Scientist: The target is 7,8-dihydroneopterin aldolase from Cyanophyceae: MDILHVKGIRGYGYTGYFDAEQSLGQWFEVDLTFWLDLSVAGKSDDLDDTLDYGQAATITQEIIKTSKFKMVERLADAIATAMLDLDPVDKVKVCLTKCQPPIPEFEGEIQLEIVRSRS

The starting binder is a nanobody, numbered sequentially along its chain: QVQLVESGGGLVQPGGSLRLSCAASGFTFSEYTFNWYRQVPGQGLEWVTSIYTLGAALYADSVKGRFTVSRDNPKSTVSLQMNSLKPEDTGVYYCMAIYVEDPDEEHWGQGTQVTVSS

Folding the sequences together gives this model.
């Protein structure tokens, strides 16, 4: 099982529980890890045999920017669901980061990591 | 000006099907994410489904496996196929569009009534 990473997908989004998060928004960063079989594309040299990672990044950015969920867990699950619809993805890990969480005197990040598979 | 017009609502028996349509005009259809919401009697608005610019779709748990959203960019329409309808699906269904580059701007249709009753 081969692995492909798409890292550093940034989007300004409005998912969050607090009113300020929903009205003012914040930056999110997503790293995607895909488990898939790359052996066909490695032999055929055919773009139709591999993951379109440009599409993966574009869809992820759109979901961040246009979704208005209350929970970051729901946002991460939405991204994972959309990624699993892409060929030839078997399994995806979504690492979603709130880059500047609204926590007083906290200058770190909050990061959620989920793994989902085709059923 | 952006305009969304829903159609296809009506009265149907439990277990039946309806197909809703949302006709869009006044903007570049392909640059918008579309959503269906419903207003259930006595409740607030409930998110039903989203369809993104490249065709990826998400569904509320209550409708997964029964509802299918699709978009036809050349015709500037979004469709919602509703199968295995239940009385709980009764409500006013709204189409909503969000411009991907300015998601503060929500555009709503007038709604179409769906009634699932014996």
């Amino acid at each position: 099982m081969d692995i492909l990473h798409v890292k550093g997908i940034r989007g300004y989004g409005y998912t969050g529980y607090f009113d300020a998060e929903q009205s003012l928004g914040q930056w999110f960063e997503v790293d995607l890890t895909f488990w898939l079989d790359l052996s066909v594309a490695g032999k055929s040299d055919d773009l139709d045999d591999t993951l379109d990672y440009g599409q993966a990044a574009t869809i992820t950015q759109e979901i961040i920017k246009t979704s208005k969920f209350k929970m970051v867990e729901r946002l991460a699950d939405a991204i994972a669901t959309a990624m699993l619809d892409l060929d030839p993805v078997d399994k995806v890990k979504v690492c979603l980061t709130k880059c500047q969480p609204p926590i007083p005197e906290f200058e770190g990040e909050i990061q959620l990591e989920i793994v989902r598979s085709r059923s | 000006q952006v305009q969304l017009v829903e159609s296809g609502g009506g009265l149907v028996q439990p277990g039946g099907s309806l197909r809703l349509s949302c006709a869009a005009s006044g903007f570049t259809f392909s640059e918008y994410t579309f959503n269906w919401y419903r207003q259930v009697p006595g409740q607030g608005l409930e998110w039903v489904t989203s369809i993104y610019t490249l065709g990826a779709a998400l569904y509320a748990d209550s409708v997964k496996g029964r509802f299918t959203v699709s978009r036809d960019n050349p015709k500037s329409t979004v469709s919602l196929q509703m199968n295995s309808l239940k009385p709980e699906d009764t409500g006013v269904y709204y189409c909503m569009a969000i411009y991907v580059e300015d998601p503060d701007e929500e555009h709503w249709g007038q709604g179409t009534q769906v009634t699932v009753s014996s």

Where do they meet?

Colleague: Every structure and binding effect we discuss is a computational prediction, not a measurement. The site centers on the target's helix from Gln55 to Thr66, along with the loop after it, Tyr14, and a second helix bearing Arg74, Ala78 and Thr81. The binder's CDR1 and CDR2 hydrogen-bond to the target's Glu62, CDR2 also lies across both helices, and CDR3 forms salt bridges with the target's Lys65 and Lys68.

Scientist: Is binding impaired by A56P, in CDR2?

Colleague: Not at all; it's predicted to be enhanced. The binder's Ala56 only grazes the target's Ile59 and Ala82, whereas proline rests against Ile59. Fuller contact with that hydrophobic side chain may explain the gain, although the binder's Val100 loses touch with the target's Thr66. This candidate becomes the working design, our basis for comparison.

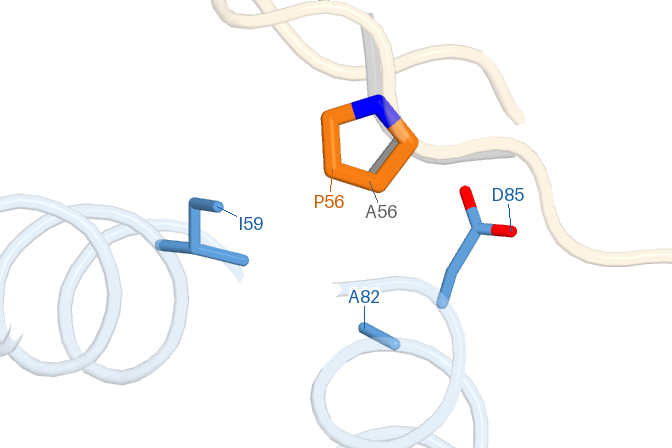
A56P near the target's Ile59, Ala82 and Asp85, with the old side chain gray, the new one orange and target residues blue. Throughout, dashed lines are the polar contacts of just the one model drawn; only those that persist from model to model count as bonds in the text.

Scientist: Is binding worse or better with L58R, also in CDR2?

Colleague: Much worse, by prediction. The binder's Leu58 lies against the target's Ala78 and Thr81, and with arginine no reliable binding arrangement emerges. A long, charged side chain probably suits that largely nonpolar patch poorly. Leucine stays.

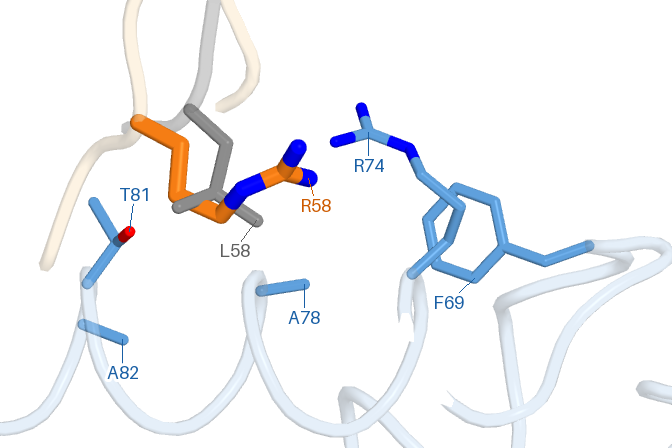
L58R with the target's Phe69, Arg74, Ala78 and Thr81.

Scientist: Does the Y52F/D104R candidate, altered in CDR2 and CDR3, bind less or more avidly than the working design?

Colleague: Far more avidly, the predictions say. The binder's Phe52 sits against the target's Glu62 and Ile63 just as tyrosine does, minus the hydroxyl. Arg104 lies against the target's Tyr14, which aspartate hardly reaches, and arginine often pairs well with aromatic rings. The binder's Val100 also gains a backbone hydrogen bond to the target's Lys65, while Leu54 leaves the target's Gln55. Neither replacement can take sole credit; both enter the working design.

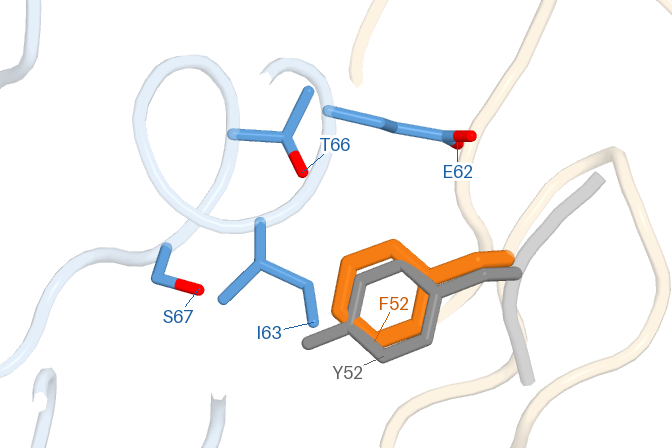
Y52F with the target's Glu62, Ile63, Thr66 and Ser67.

Scientist: How does T33M/P103F, in CDR1 and CDR3, stack up against the working design?

Colleague: Far behind it in predicted binding. Methionine still touches the target's Thr66 but lacks threonine's hydrogen bonds to it and to Glu62. Phe103 keeps proline's contact with the target's Lys65 and Thr66, but loses Tyr14 and the backbone hydrogen bond to Lys68. Elsewhere, the binder's Val100 and Glu101 lose their bonds to Lys65, and its Trp47 leaves the target's Arg74. Either replacement could be responsible, and neither is kept.

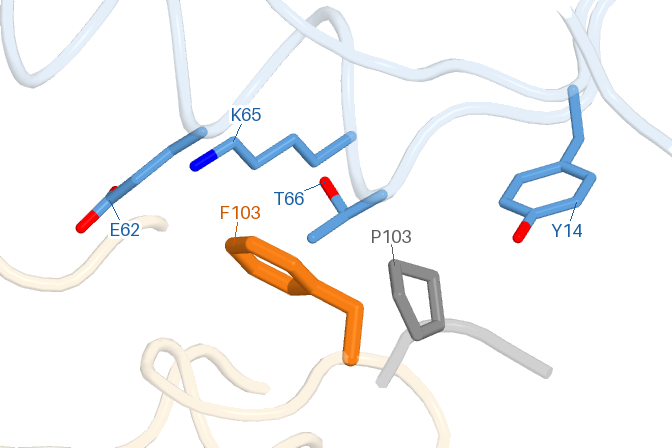
P103F with the target's Tyr14, Glu62, Lys65 and Thr66.

Scientist: Suppose P103L were present. Would this become a poorer binder?

Colleague: Yes, a much poorer one in the model. Leucine retains the target's Tyr14 and Lys65 but gives up Thr66 and the backbone hydrogen bond to Lys68. The binder's Glu101 loses its salt bridge too. Proline's compact ring restricts the backbone, so it may hold CDR3 in a shape that fits here. It stays.

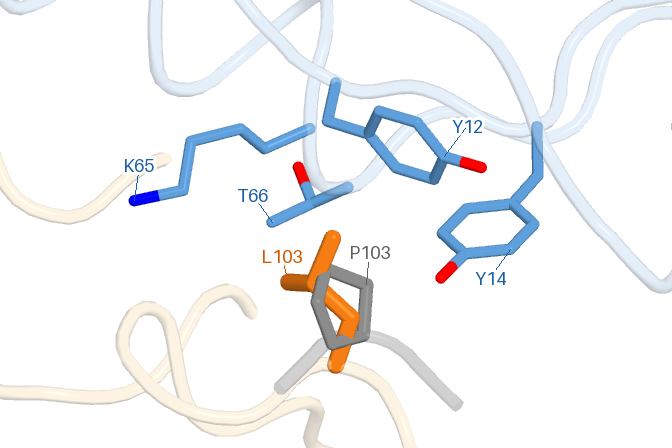
P103L with the target's Tyr12, Tyr14, Lys65 and Thr66.

Scientist: Does L54Y, in CDR2, leave binding intact?

Colleague: No, it's predicted to impair binding badly. The binder's Leu54 rests on the target's Thr58 and Ile59, while tyrosine keeps only Thr58, and the salt bridge from the binder's Glu101 disappears. The rigid ring may be too bulky to settle against this helix. We keep leucine.

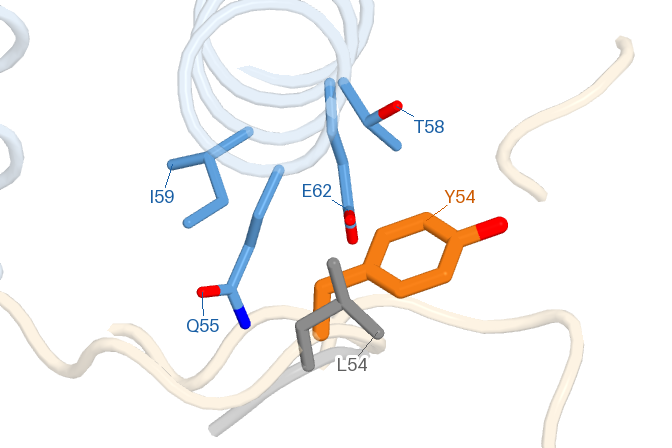
L54Y with the target's Gln55, Thr58, Ile59 and Glu62.

Scientist: Is binding impaired by T33D/I98S, in CDR1 and CDR3?

Colleague: Yes, severely, according to the prediction. In the working design, Thr33 hydrogen-bonds to the target's Glu62 and Thr66, and Ile98 leans on the target's Thr66 and Lys68. The candidate has no dependable bound structure. Aspartate could repel Glu62, and serine offers less nonpolar surface, but their effects can't be separated. Both are dropped.

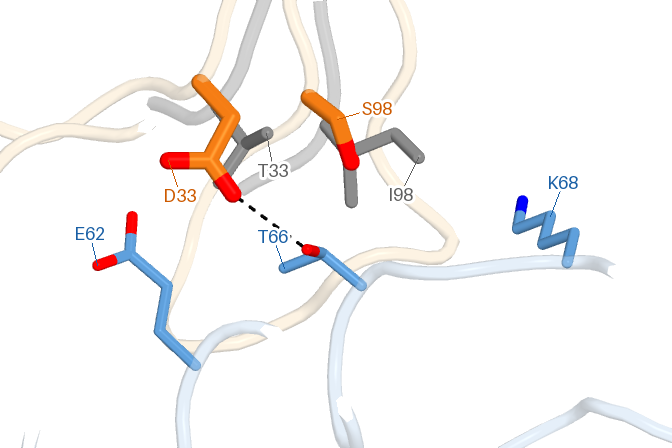
T33D/I98S with the target's Glu62, Thr66 and Lys68.

Scientist: Is binding worse or better with F34M, in CDR1?

Colleague: Better, as computed. Neither phenylalanine nor methionine makes lasting contact with the target, so the contacts don't explain it. This position usually faces into a nanobody's core, and an indirect effect on its neighbor Thr33 is conceivable. Met34 joins the working design.

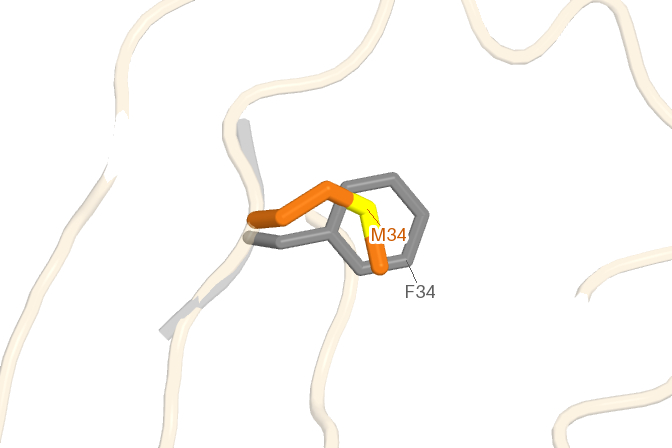
F34M, with no target residue close enough to be drawn.

Scientist: Does the P56N candidate bind less or more avidly than the working design?

Colleague: About equally avidly, by prediction. Asparagine rests against the target's Ile59 as proline does, and the binder's Leu58 and Ile98 pick up contact with the target's Ile63 and Lys68, respectively. That suggests reaching Ile59 matters more than proline's rigidity. With no clear gain, Pro56 remains.

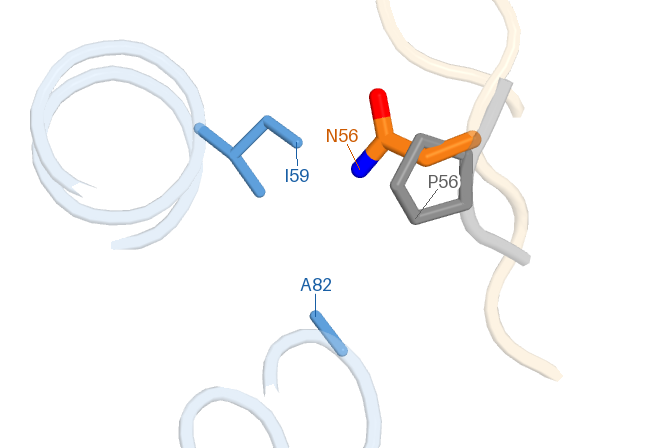
P56N with the target's Ile59 and Ala82.

Scientist: How does F52A stack up against the working design?

Colleague: Its predicted binding falls far behind. The binder's Phe52 covers the target's Glu62 and Ile63, and with alanine the complex can't be modelled with confidence. A methyl group presumably leaves too much of that surface uncovered. Phenylalanine stays.

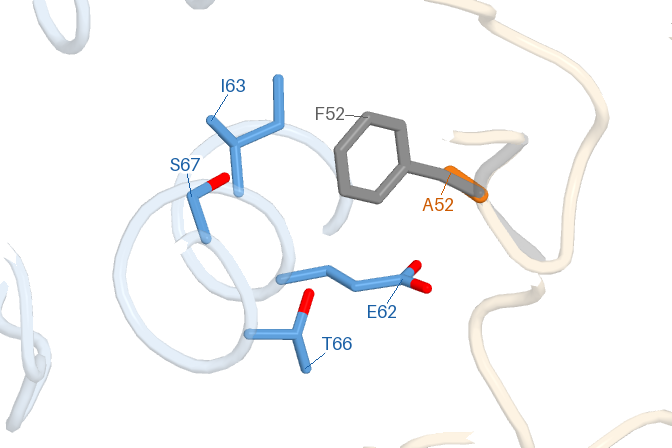
F52A laid onto the earlier design's pose, with the target's Glu62, Ile63, Thr66 and Ser67.

Scientist: Suppose T33Y were present. Would this become a poorer binder?

Colleague: Yes, it's expected to be far poorer, and no trustworthy bound arrangement appears. The binder's Thr33 fits against the target's Thr66 while hydrogen-bonding to it and to Glu62. Tyrosine has a hydroxyl too, but at the far end of a large ring, probably misplaced for those partners. Threonine stays.

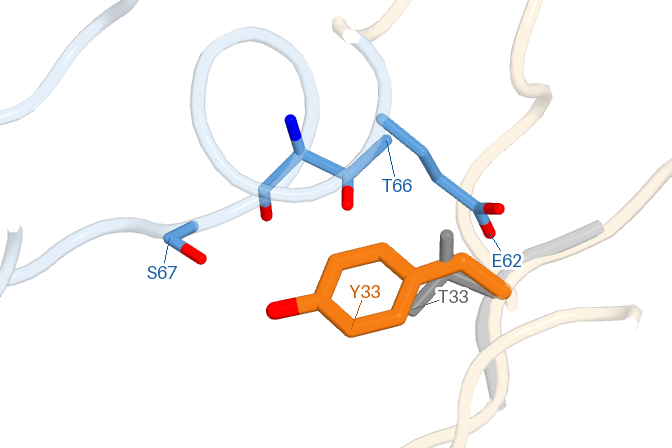
T33Y laid onto the earlier design's pose, with the target's Glu62, Thr66 and Ser67.

Scientist: Does F52G leave binding intact?

Colleague: No, predicted binding drops steeply. As with alanine, the model can't place the binder reliably. Glycine has no side chain to lay over the target's Glu62 and Ile63, which supports the idea that this position needs bulk. It isn't adopted.

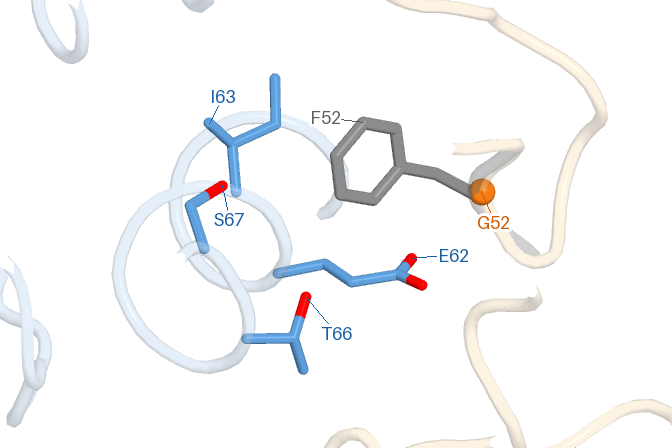
F52G laid onto the earlier design's pose, with the target's Glu62, Ile63, Thr66 and Ser67.

Scientist: Is binding impaired by E101M, in CDR3?

Colleague: No, it's predicted to be preserved. The binder's Glu101 forms a salt bridge with the target's Lys65, while methionine makes no consistent contact. The bridge apparently contributes little, as is common for charge pairs exposed to water. Its loss alone is therefore unlikely to explain the earlier setbacks. Glu101 remains.

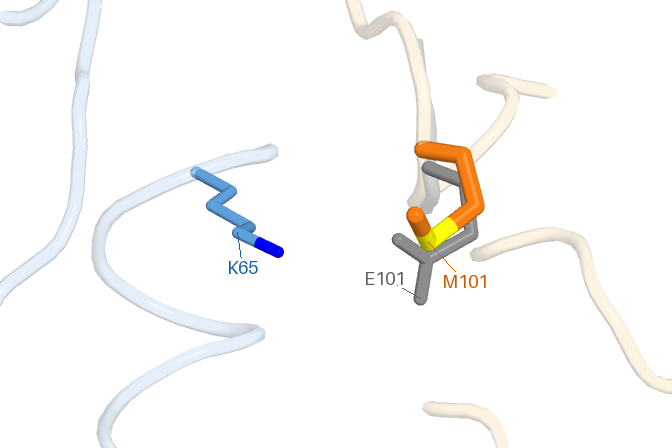
E101M with the target's Lys65.

Scientist: Is binding worse or better with T53H/L58F, both in CDR2?

Colleague: Far worse in the predictions. The binder's Thr53 nestles against the target's Glu62, hydrogen-bonding through both backbone and side chain, while Leu58 meets the target's Ala78 and Thr81. With both replaced, the binder's placement is uncertain. Histidine could disturb those bonds, or phenylalanine could crowd the second helix; we can't tell which. Neither is carried forward.

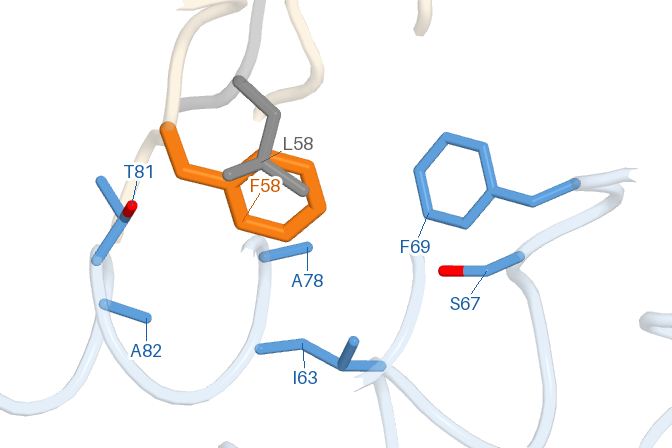
L58F with the target's Ile63, Phe69, Ala78 and Thr81.

Scientist: Does the L54Q candidate bind less or more avidly than the working design?

Colleague: The model has it about equally avid. Glutamine keeps leucine's contact with the target's Ile59, and trades nonpolar contact with Thr58 for hydrogen bonds to Thr58 and Gln55. So this spot seems to accept either chemistry, provided the side chain still fits against Ile59, as tyrosine does not. Leu54 stays.

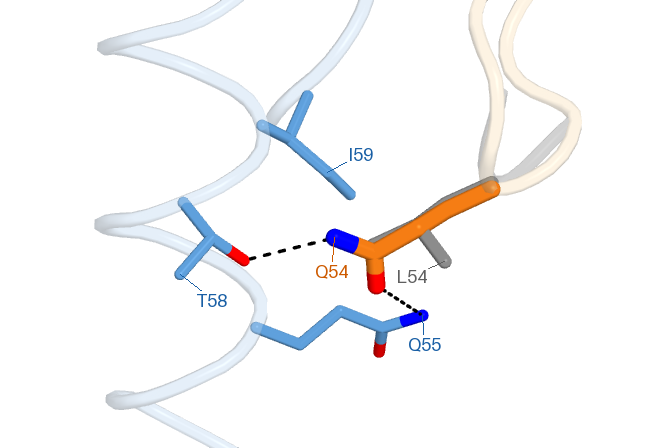
L54Q with the target's Gln55, Thr58 and Ile59.

Scientist: How does E106M, in CDR3, stack up against the working design?

Colleague: Roughly level on predicted binding. The binder's Glu106 forms a salt bridge with the target's Lys68, and methionine lies against that lysine instead. Contact with lysine's hydrocarbon stretch may compensate, or the bridge may be worth little. The working design keeps Glu106.

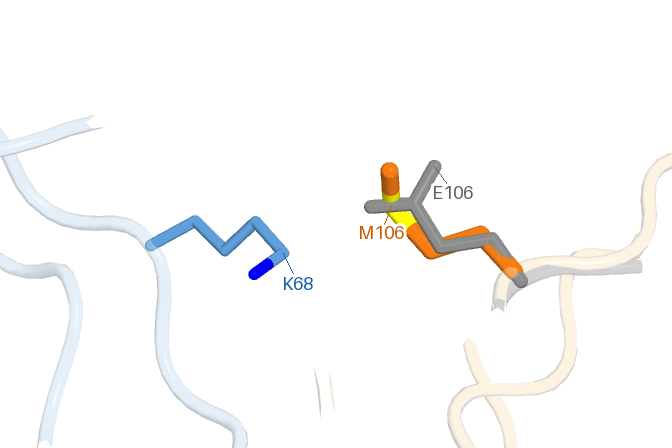
E106M with the target's Lys68.

Scientist: Suppose P103F were present without T33M. Would this become a poorer binder?

Colleague: Yes, far poorer by prediction. Proline touches the target's Tyr14, Lys65 and Thr66, but phenylalanine holds only Tyr14. The binder's Arg104 loses that tyrosine, and Leu54 regaining the target's Gln55 doesn't make up for it. So P103F is harmful by itself, perhaps because, like leucine, it reshapes the loop. Proline stays.

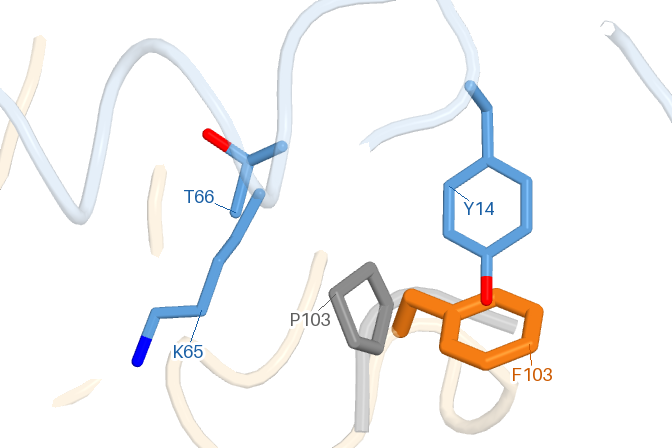
P103F with the target's Tyr14, Lys65 and Thr66.

Scientist: Does T33K leave binding intact?

Colleague: No, it impairs predicted binding, though less drastically than tyrosine. Lysine still touches the target's Thr66 and hydrogen-bonds to its backbone, but threonine's bond to Glu62 is gone, with no salt bridge in its place. The binder's Glu106 also loses its bridge to the target's Lys68. Short reach seems more useful here than opposite charge, so Thr33 remains.

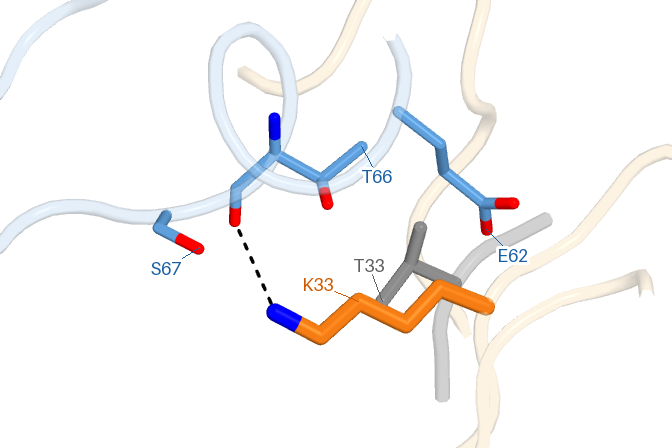
T33K with the target's Glu62, Thr66 and Ser67.

Scientist: Is binding impaired by L58I?

Colleague: No, the prediction is that it's preserved. Isoleucine keeps leucine's contacts with the target's Ala78 and Thr81 and adds Phe69, without a clear benefit. Unlike arginine, it matches leucine in size and nonpolar character, which probably explains the tolerance. Leu58 stays.

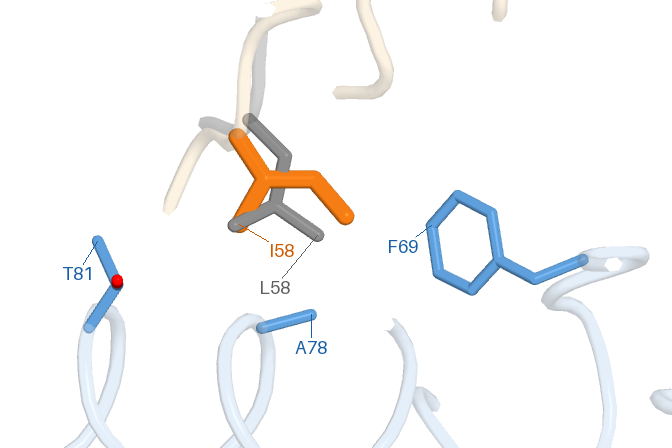
L58I with the target's Phe69, Ala78 and Thr81.

Scientist: Which design is best overall?

Colleague: The one carrying F34M/Y52F/A56P/D104R. It's predicted to bind far better than the start, with a confidently modelled interface in which its Arg104 also hydrogen-bonds to the target's Tyr14. Its sequence is: QVQLVESGGGLVQPGGSLRLSCAASGFTFSEYTMNWYRQVPGQGLEWVTSIFTLGPALYADSVKGRFTVSRDNPKSTVSLQMNSLKPEDTGVYYCMAIYVEDPREEHWGQGTQVTVSS

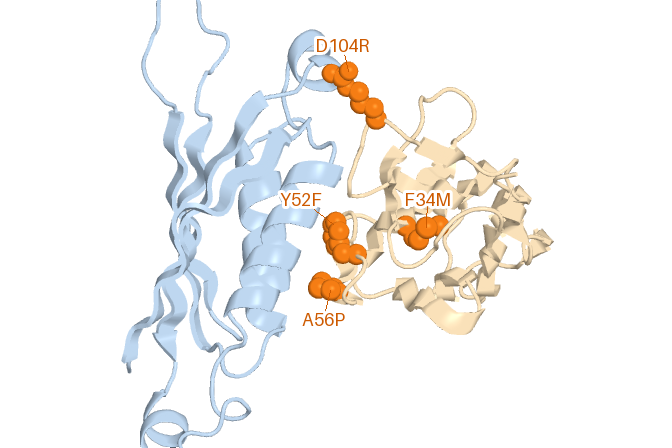
The whole final complex, with the target pale blue, the binder pale orange and side chains that differ from the start as orange spheres.

Scientist: So what does this target want from a binder?

Colleague: The predictions favor a close fit around the target's Glu62, Ile63 and Thr66. On the binder, that means a small hydrogen-bonding threonine at 33, an aromatic ring at 52, and proline at 103 against the target's Tyr14, Lys65 and Thr66. The binder's Thr53 and Ile98 also touch this core, though neither is varied alone.

Around it, they favor leucine or glutamine at 54, proline or asparagine at 56 to reach the target's Ile59, and leucine or isoleucine at 58. Met34 helps without touching the target, and Arg104 helps as a pair with Phe52, its own share unknown. The salt bridges from 101 and 106 each look dispensable.

What they advise against is tyrosine or lysine at 33, alanine or glycine at 52, tyrosine at 54, arginine at 58, and leucine or phenylalanine at 103.